A tryptophan on a helix marks one edge of the site we are looking at, on a head completion nuclease. Nearby lie nonpolar side chains, an aspartate, several lysines and a loop bearing an isoleucine.

Here is the target: MQKFNPAKITNTKQAQGVYAITNIKKYNSSNPPIYRSSWEKDVMIALDLNPAVLEWAVEPFSIPYTCPVDGKVKNYWPDFLVKYIDISTGKEKIQLLEIKPEKQCHLQLAKTKKAKIIVLVNQAKWAAAYAFCQKNGIEFKVINETTLFRKK

And here is the starting design, a helical minibinder of 71 residues: HDTPAERRRKRQYEFIFLLKLMITLGEVTPEQQAIIDAGLARIRRGEIITLAELKRLFDELYEAGKRARDQ

A model of the two together, with the target as the first chain:
């Protein structure tokens, strides 16, 4: 008799699960809304409940980038695509979101060689994402502690 | 009153609160800032912001943004 082990499936080191969507008509993806961190779950809650958000999707598409470690072209899957009303203008906008801790965004915050490599890979991914988004009328945004606590 | 661990936990709740509210906001108007600051003050007092209250806050921020645009 085999015993189901939910801890083995759920990745006990991080929050993981399927987000229970309240406003299903806003969710525009064939991908299940799987969150792999508590931050991703919190973003899904906000996208689901915020009246300015018209549509959202998880991991909407891949963007090719050249990995700085091995020179190979690889695929980057951003966290979210969001269609929303920019309240200041009343116009619809589309943004592509990546959620990443500050320490993985800036080289000066990386203390080890491994951490520096993570930042360099992220920067390559995001440079490619920025270029893609500019061509397609999409705003690319990386959200971290600095973007949220910054004032003025 | 707060221990170091309690202060760290309140900071995490503040961060998550801001993460949820600011995803679609550009520059924040004075009225929107007041709404955000009031929510942060509640968290600093140890209150939990419920999902119902979060939805209400989204509606308030939306209406405040419309007021600023219409002026």
């Amino acid at each position: 008799m085999q015993k189901f082990n939910p801890a083995k499936i759920t990745n006990t080191k991080q929050a993981q699960g399927v987000y229970a969507i309240t406003n299903i008509k806003k969710y525009n993806s064939s991908n299940p809304p799987i969150y792999r961190s508590s931050w991703e779950k919190d973003v899904m809650i906000a996208l689901d409940l915020n009246p300015a958000v018209l549509e959202w999707a998880v991991e909407p598409f891949s963007i090719p980038y050249t990995c700085p470690v091995d020179g190979k072209v690889k695929n980057y899957w951003p966290d979210f695509l969001v269609k929303y009303i920019d309240i200041s203008t009343g116009k619809e906008k589309i943004q592509l979101l990546e959620i990443k801790p500050e320490k993985q965004c800036h080289l000066q915050l990386a203390k080890t060689k491994k951490a520096k490599i993570i930042v360099l890979v992220n920067q390559a991914k995001w440079a490619a994402a920025y270029a893609f988004c500019q061509k397609n009328g999409i705003e690319f945004k990386v959200i971290n502690e600095t973007t949220l606590f910054r004032k003025k | 009153h707060d221990t170091p661990a309690e202060r760290r936990r309140k900071r995490q709740y503040e961060f998550i609160f801001l993460l949820k509210l600011m995803i679609t906001l550009g520059e924040v108007t004075p009225e929107q800032q007041a709404i955000i600051d009031a929510g942060l003050a509640r968290i600093r007092r140890g209150e939990i912001i419920t999902l119902a209250e979060l939805k209400r806050l989204f509606d308030e921020l939306y209406e405040a943004g419309k007021r600023a645009r219409d002026q």

Every complex is a computer model, and every binding outcome is predicted from it, not measured. Each candidate carries one mutation in the binder and is compared with the parent, the best design so far.

## Asparagine at 65

We begin in helix 3, with G to N at position 65, where glycine grazes target I87. The modelled interface deteriorates sharply. Asparagine does rest against I87, but there may be too little room for a side chain here.

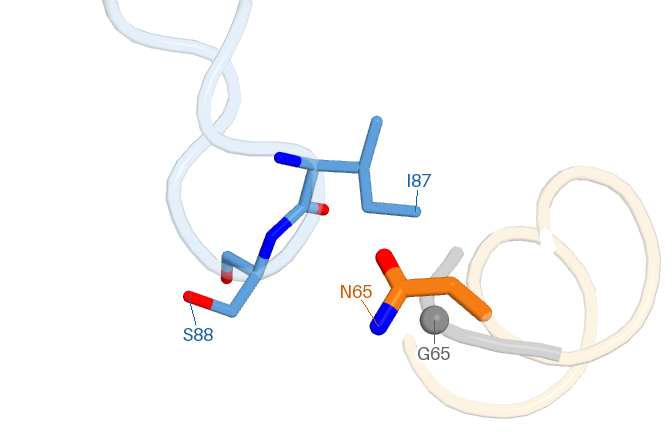
G to N at position 65 near target I87 and S88, with the old residue gray, the new one orange and target residues blue. These views use one predicted model apiece and draw its polar contacts as dashes; a bond that most other predictions lack is treated as absent in the text.

## Phenylalanine at 65

At the same glycine beside target I87, we try G to F at position 65. This candidate ranks far lower and cannot be placed reliably. With both polar and nonpolar replacements faring badly, size seems the likely problem.

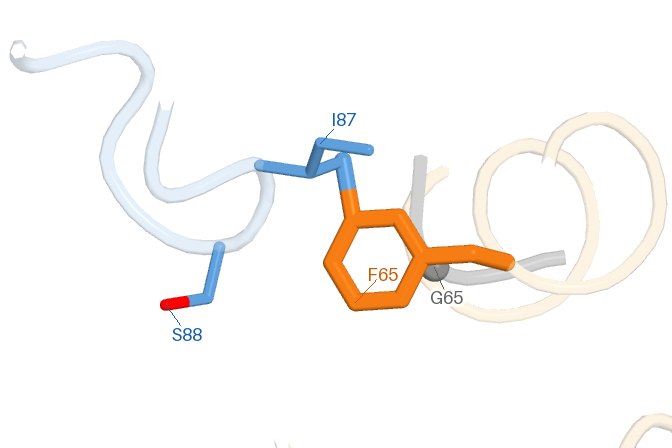
G to F at position 65, with target I87 and S88.

## Lysine at 69

Next comes R to K at position 69. This helix 3 arginine hydrogen-bonds to the backbone of target I87 and lies along S88, T89 and G90. Predicted binding is much weaker. Lysine keeps T89 and G90 but loses the hydrogen bond, so positive charge alone appears insufficient.

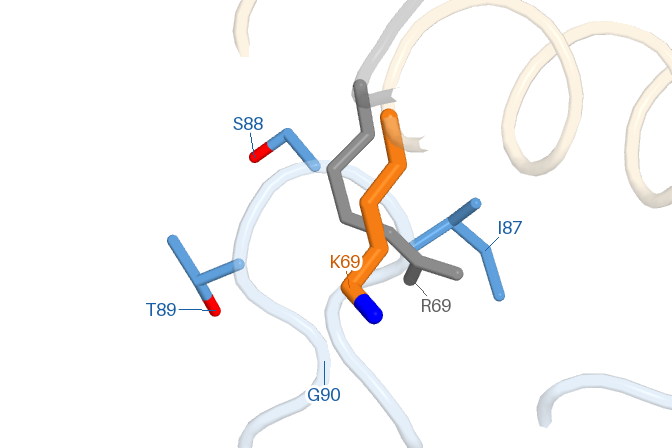
R to K at position 69, with target I87 through G90.

## Serine at 24

In helix 1, threonine hydrogen-bonds to target N50 and leans on Y84. With T to S at position 24, the modelled interface deteriorates greatly. The binder shifts, and serine only skims target V53, Y84 and I85. Threonine's methyl group may help hold its hydroxyl in place.

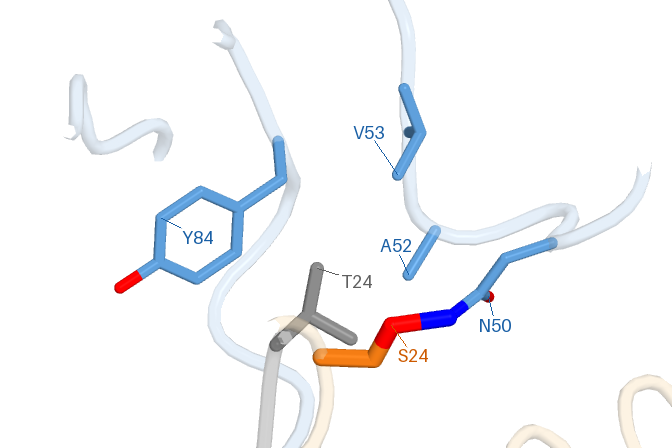
T to S at position 24, with target N50, A52, V53 and Y84.

## Histidine at 15

Now take F to H at position 15, where helix 1 meets target W39, E145, L148 and F149. The candidate ranks lower. Histidine retains only F149, and is probably too small and polar for this largely hydrophobic patch.

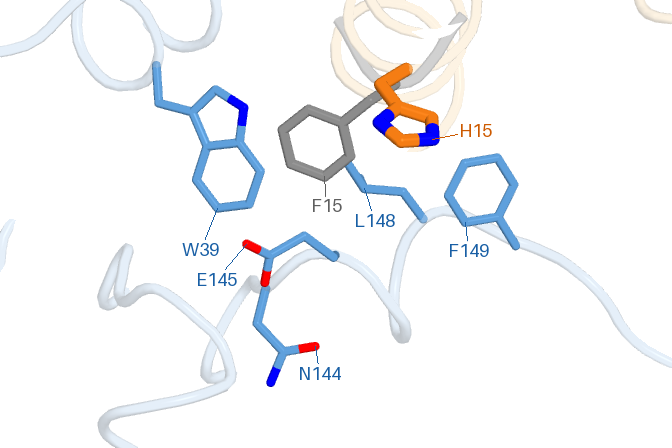
F to H at position 15, with target W39, E145, L148 and F149.

## Leucine at 55

K to L at position 55 replaces a helix 3 lysine that brushes target L49. The candidate is predicted to bind much more weakly. No dependable pose emerges, and so slight an original contact does not explain the loss.

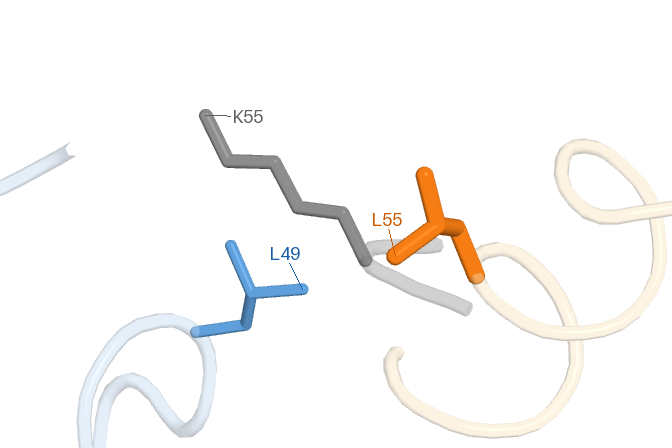
K to L at position 55, with target L49.

## Lysine at 25

In the loop after helix 1, leucine lightly touches target K141. L to K at position 25 ranks far lower, leaving the binder's placement uncertain. Repulsion between the lysines is one possible reason.

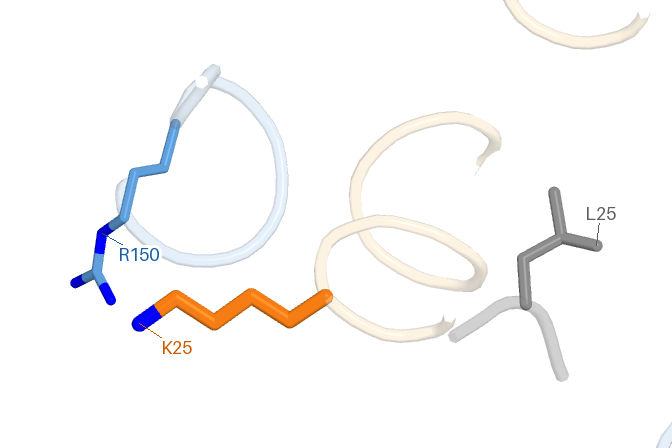
L to K at position 25, overlaid on the earlier pose, with target R150.

## Arginine at 66

K to R at position 66 changes a helix 3 lysine that just reaches target I87. The ranking is essentially unchanged, so we keep the parent. Arginine makes the same glancing contact, suggesting that either basic residue serves.

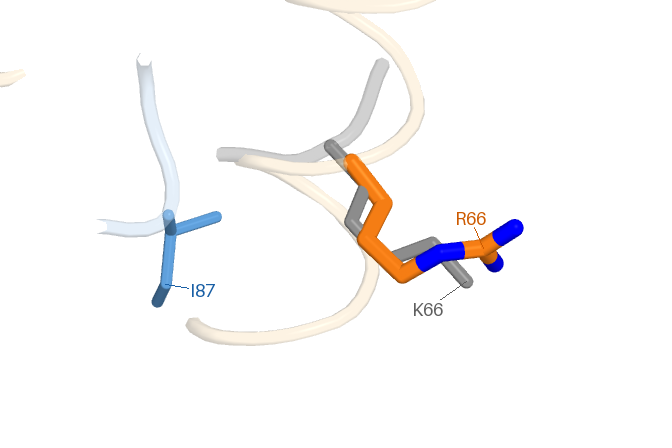
K to R at position 66, with target I87.

## Asparagine at 58

Consider F to N at position 58, whose ring extends from helix 3 across target A46, L49, N50 and P51. The modelled interface deteriorates severely, with no trustworthy pose. A small amide presumably cannot replace that broad nonpolar surface.

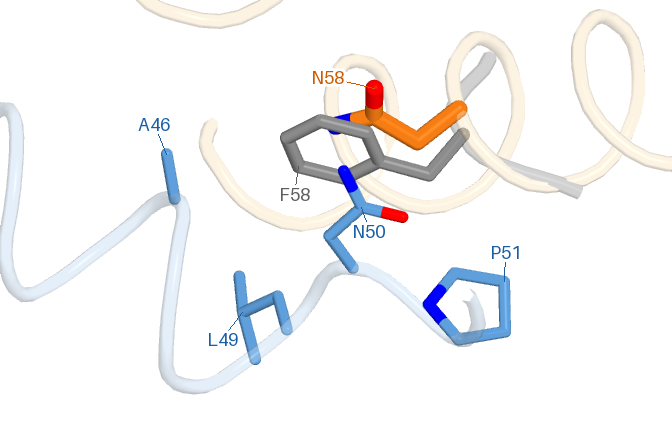
F to N at position 58, overlaid on the earlier pose, with target A46, L49, N50 and P51.

## Valine at 16

Back in helix 1, I to V at position 16 changes a residue resting on target D42. The modelled interface improves, and this becomes the parent. Valine still meets D42, while binder R11, L19 and I23 gain contacts with target F149, I143 and L47, respectively. The shorter side chain may let the helix settle closer.

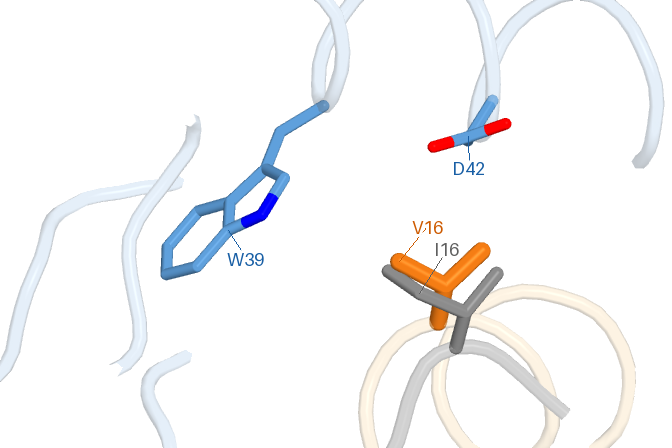
I to V at position 16, with target W39 and D42.

## Methionine at 20

One turn along, lysine touches target A46 and forms a salt bridge with D42. K to M at position 20 is predicted to bind more tightly, and we carry it forward. The pose shifts: methionine lies against target A46, L49 and N50, while binder Q12 now hydrogen-bonds to D42. Nonpolar contact and a new partner for the aspartate apparently outweigh the lost salt bridge.

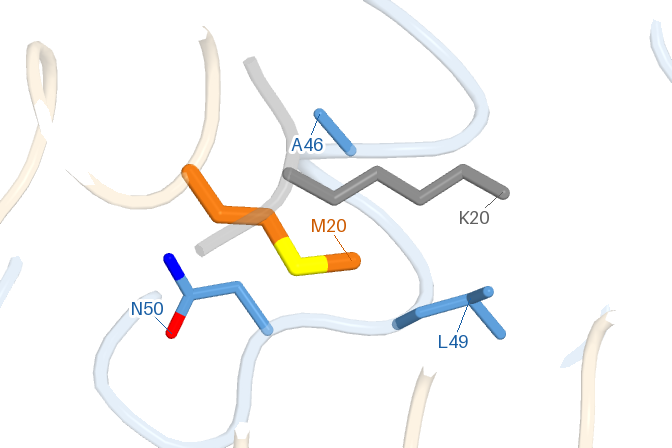
K to M at position 20, with the old binder overlaid on the new pose, beside target A46, L49 and N50.

## Phenylalanine at 20

M to F at position 20 replaces that methionine against target A46, L49 and N50. The candidate ranks about level, and methionine stays. The ring touches N50 and I87, while binder F58 gives up both and gains L49. The contacts seem merely redistributed.

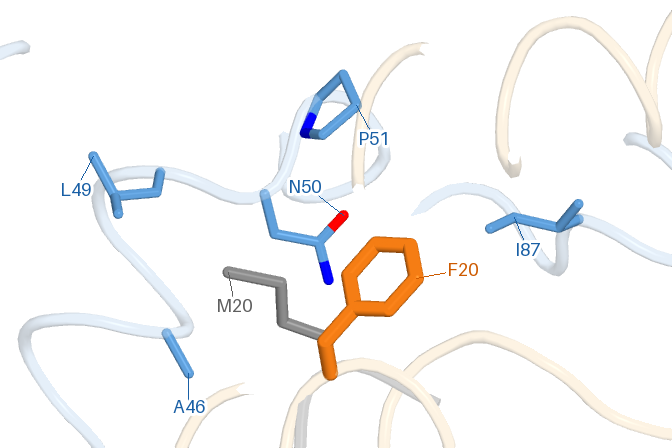
M to F at position 20, with target A46, L49, N50, P51 and I87.

## Leucine at 15

Binder F15 now contacts target W39, D42, L148 and F149. With F to L at position 15, predicted binding weakens. Leucine keeps D42 and L148 but misses both aromatics. Taken with histidine, this suggests the position needs a large nonpolar ring.

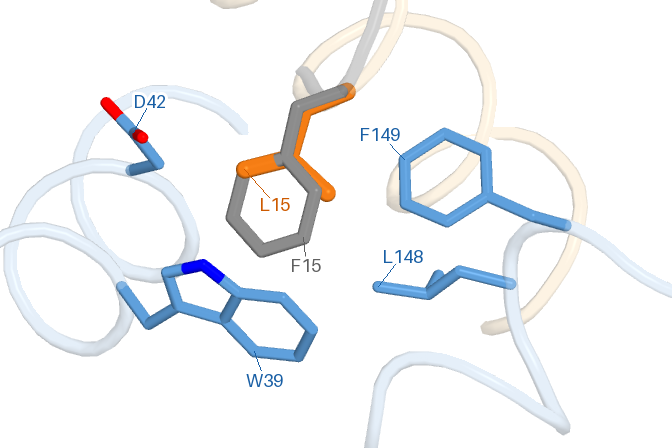
F to L at position 15, with target W39, D42, L148 and F149.

## Isoleucine at 12

Q to I at position 12 replaces the helix 1 glutamine that hydrogen-bonds to target D42. The candidate ranks much lower. Isoleucine merely grazes D42 and cannot donate a side-chain hydrogen bond, probably leaving the carboxylate short of a partner.

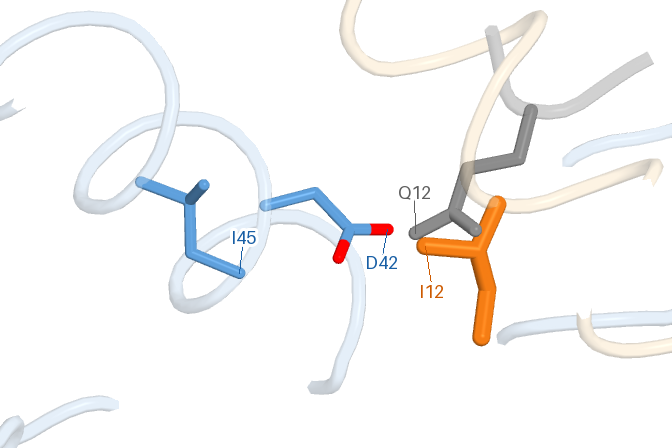
Q to I at position 12, with target D42 and I45.

## Aspartate at 19

In the middle of the helix 1 contact face, leucine sits among target D42, V43, A46, I143 and L148. After L to D at position 19, the modelled interface deteriorates markedly. The binder shifts, and aspartate only skims I143. A negative charge is likely costly among nonpolar residues and beside D42.

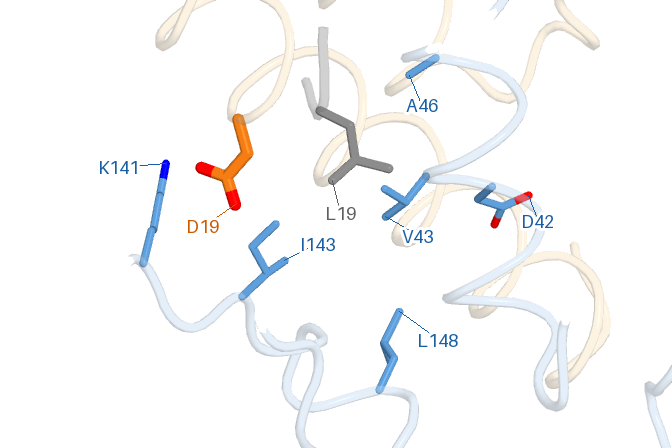
L to D at position 19, with target D42, V43, A46, I143 and L148.

## Glutamate at 69

R to E at position 69 revisits the arginine that bonds to the target I87 backbone and follows S88 through G90. Predicted binding is far weaker. Glutamate makes only faint contact with S88 and T89. As with lysine, the hydrogen bond is gone, suggesting that arginine's reach and guanidinium group matter.

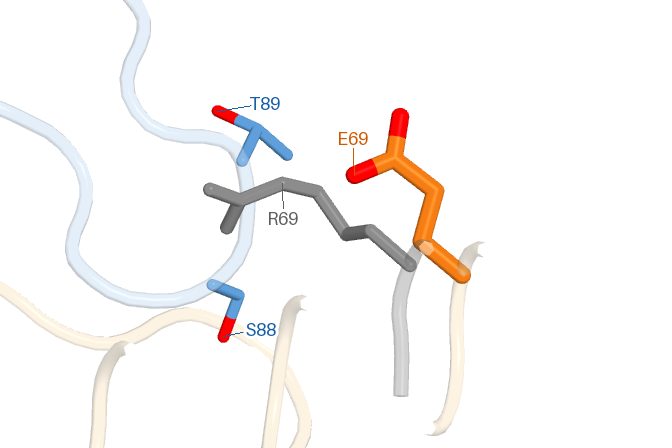
R to E at position 69, with the old binder overlaid on the new pose, beside target S88 and T89.

## Glutamate at 22

Now to M to E at position 22, in helix 1. Methionine touches target I143, T147 and L148, with a backbone hydrogen bond to K141. The candidate ranks higher and becomes the parent. Glutamate keeps that bond, still touches I143 and L148, and adds salt bridges to target K141 and K151. Its charge probably suits this basic rim of the hydrophobic patch.

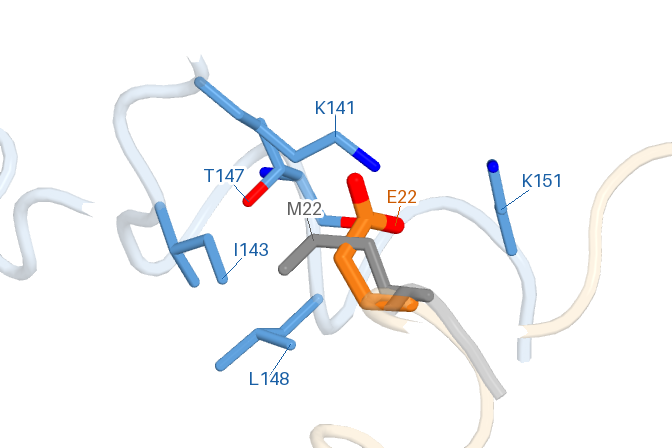
M to E at position 22, with target K141, I143, T147, L148 and K151.

## Histidine at 58

Binder F58 now rests on target N50, P51 and I87. F to H at position 58 ranks far lower. Histidine holds only N50. Together with asparagine, it points to a need for nonpolar bulk here.

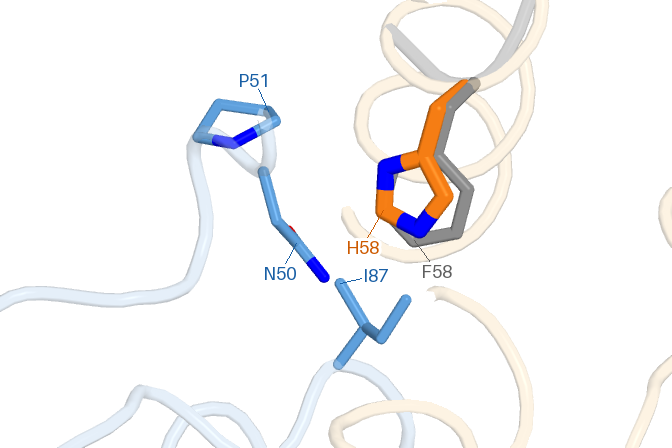
F to H at position 58, with target N50, P51 and I87.

## Valine at 19

L to V at position 19 changes the leucine now touching target D42, V43, I143 and L148. Predicted binding holds about steady, and leucine stays. Valine meets V43, A46 and L148. Given the aspartate result, nonpolar character seems more important than exact size.

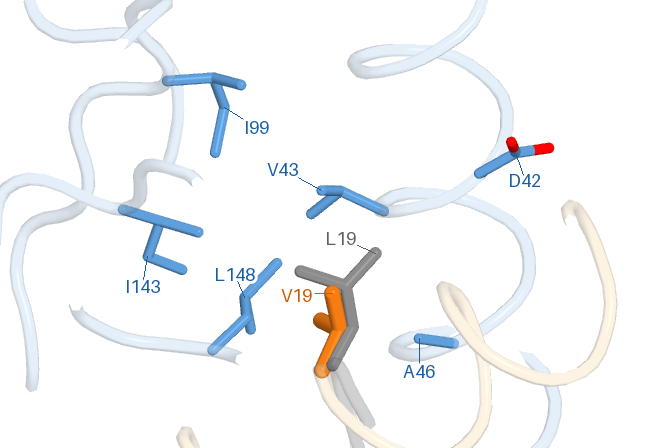
L to V at position 19, with target D42, V43, A46, I143 and L148.

## What this target wants

The best design ranks far higher than the start and has a confidently modelled interface. It combines I to V at position 16, K to M at position 20 and M to E at position 22.

Its sequence is: HDTPAERRRKRQYEFVFLLMLEITLGEVTPEQQAIIDAGLARIRRGEIITLAELKRLFDELYEAGKRARDQ

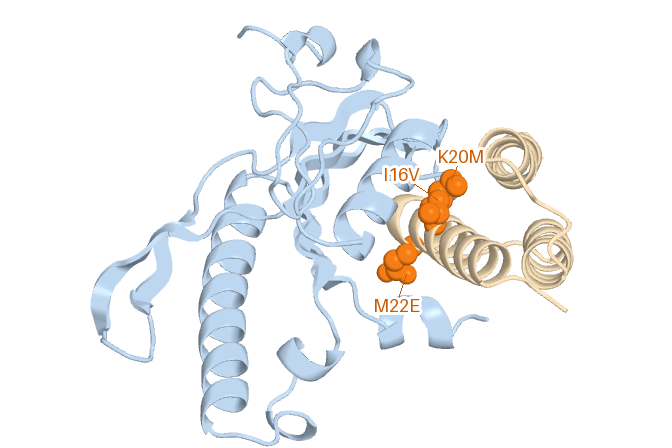
The final complex, with the target pale blue, the binder pale orange and the side chains that differ from the start as orange spheres.

Along binder helix 1, the predictions favor a nonpolar face: phenylalanine at 15 against target W39 and L148, compact valine at 16, leucine or valine at 19, and methionine or phenylalanine at 20. Around it they favor well-placed polar groups: glutamine at 12 for target D42, glutamate at 22 for K141 and K151, and threonine at 24 for N50.

In helix 3, they favor phenylalanine at 58 against target P51 and I87, glycine at 65 to leave room, and arginine at 69 for the I87 backbone. Binder L18, I23 and Y62 also contribute contacts, though they remain untested.

The models argue against polar replacements at 15, 19 and 58, added bulk at 65, and losing the hydrogen bonds at 12, 24 and 69. They also disfavor lysine at 25 and leucine at 55, for less certain reasons. Charge appears to help where it meets a partner at the rim, and to hurt within the hydrophobic center.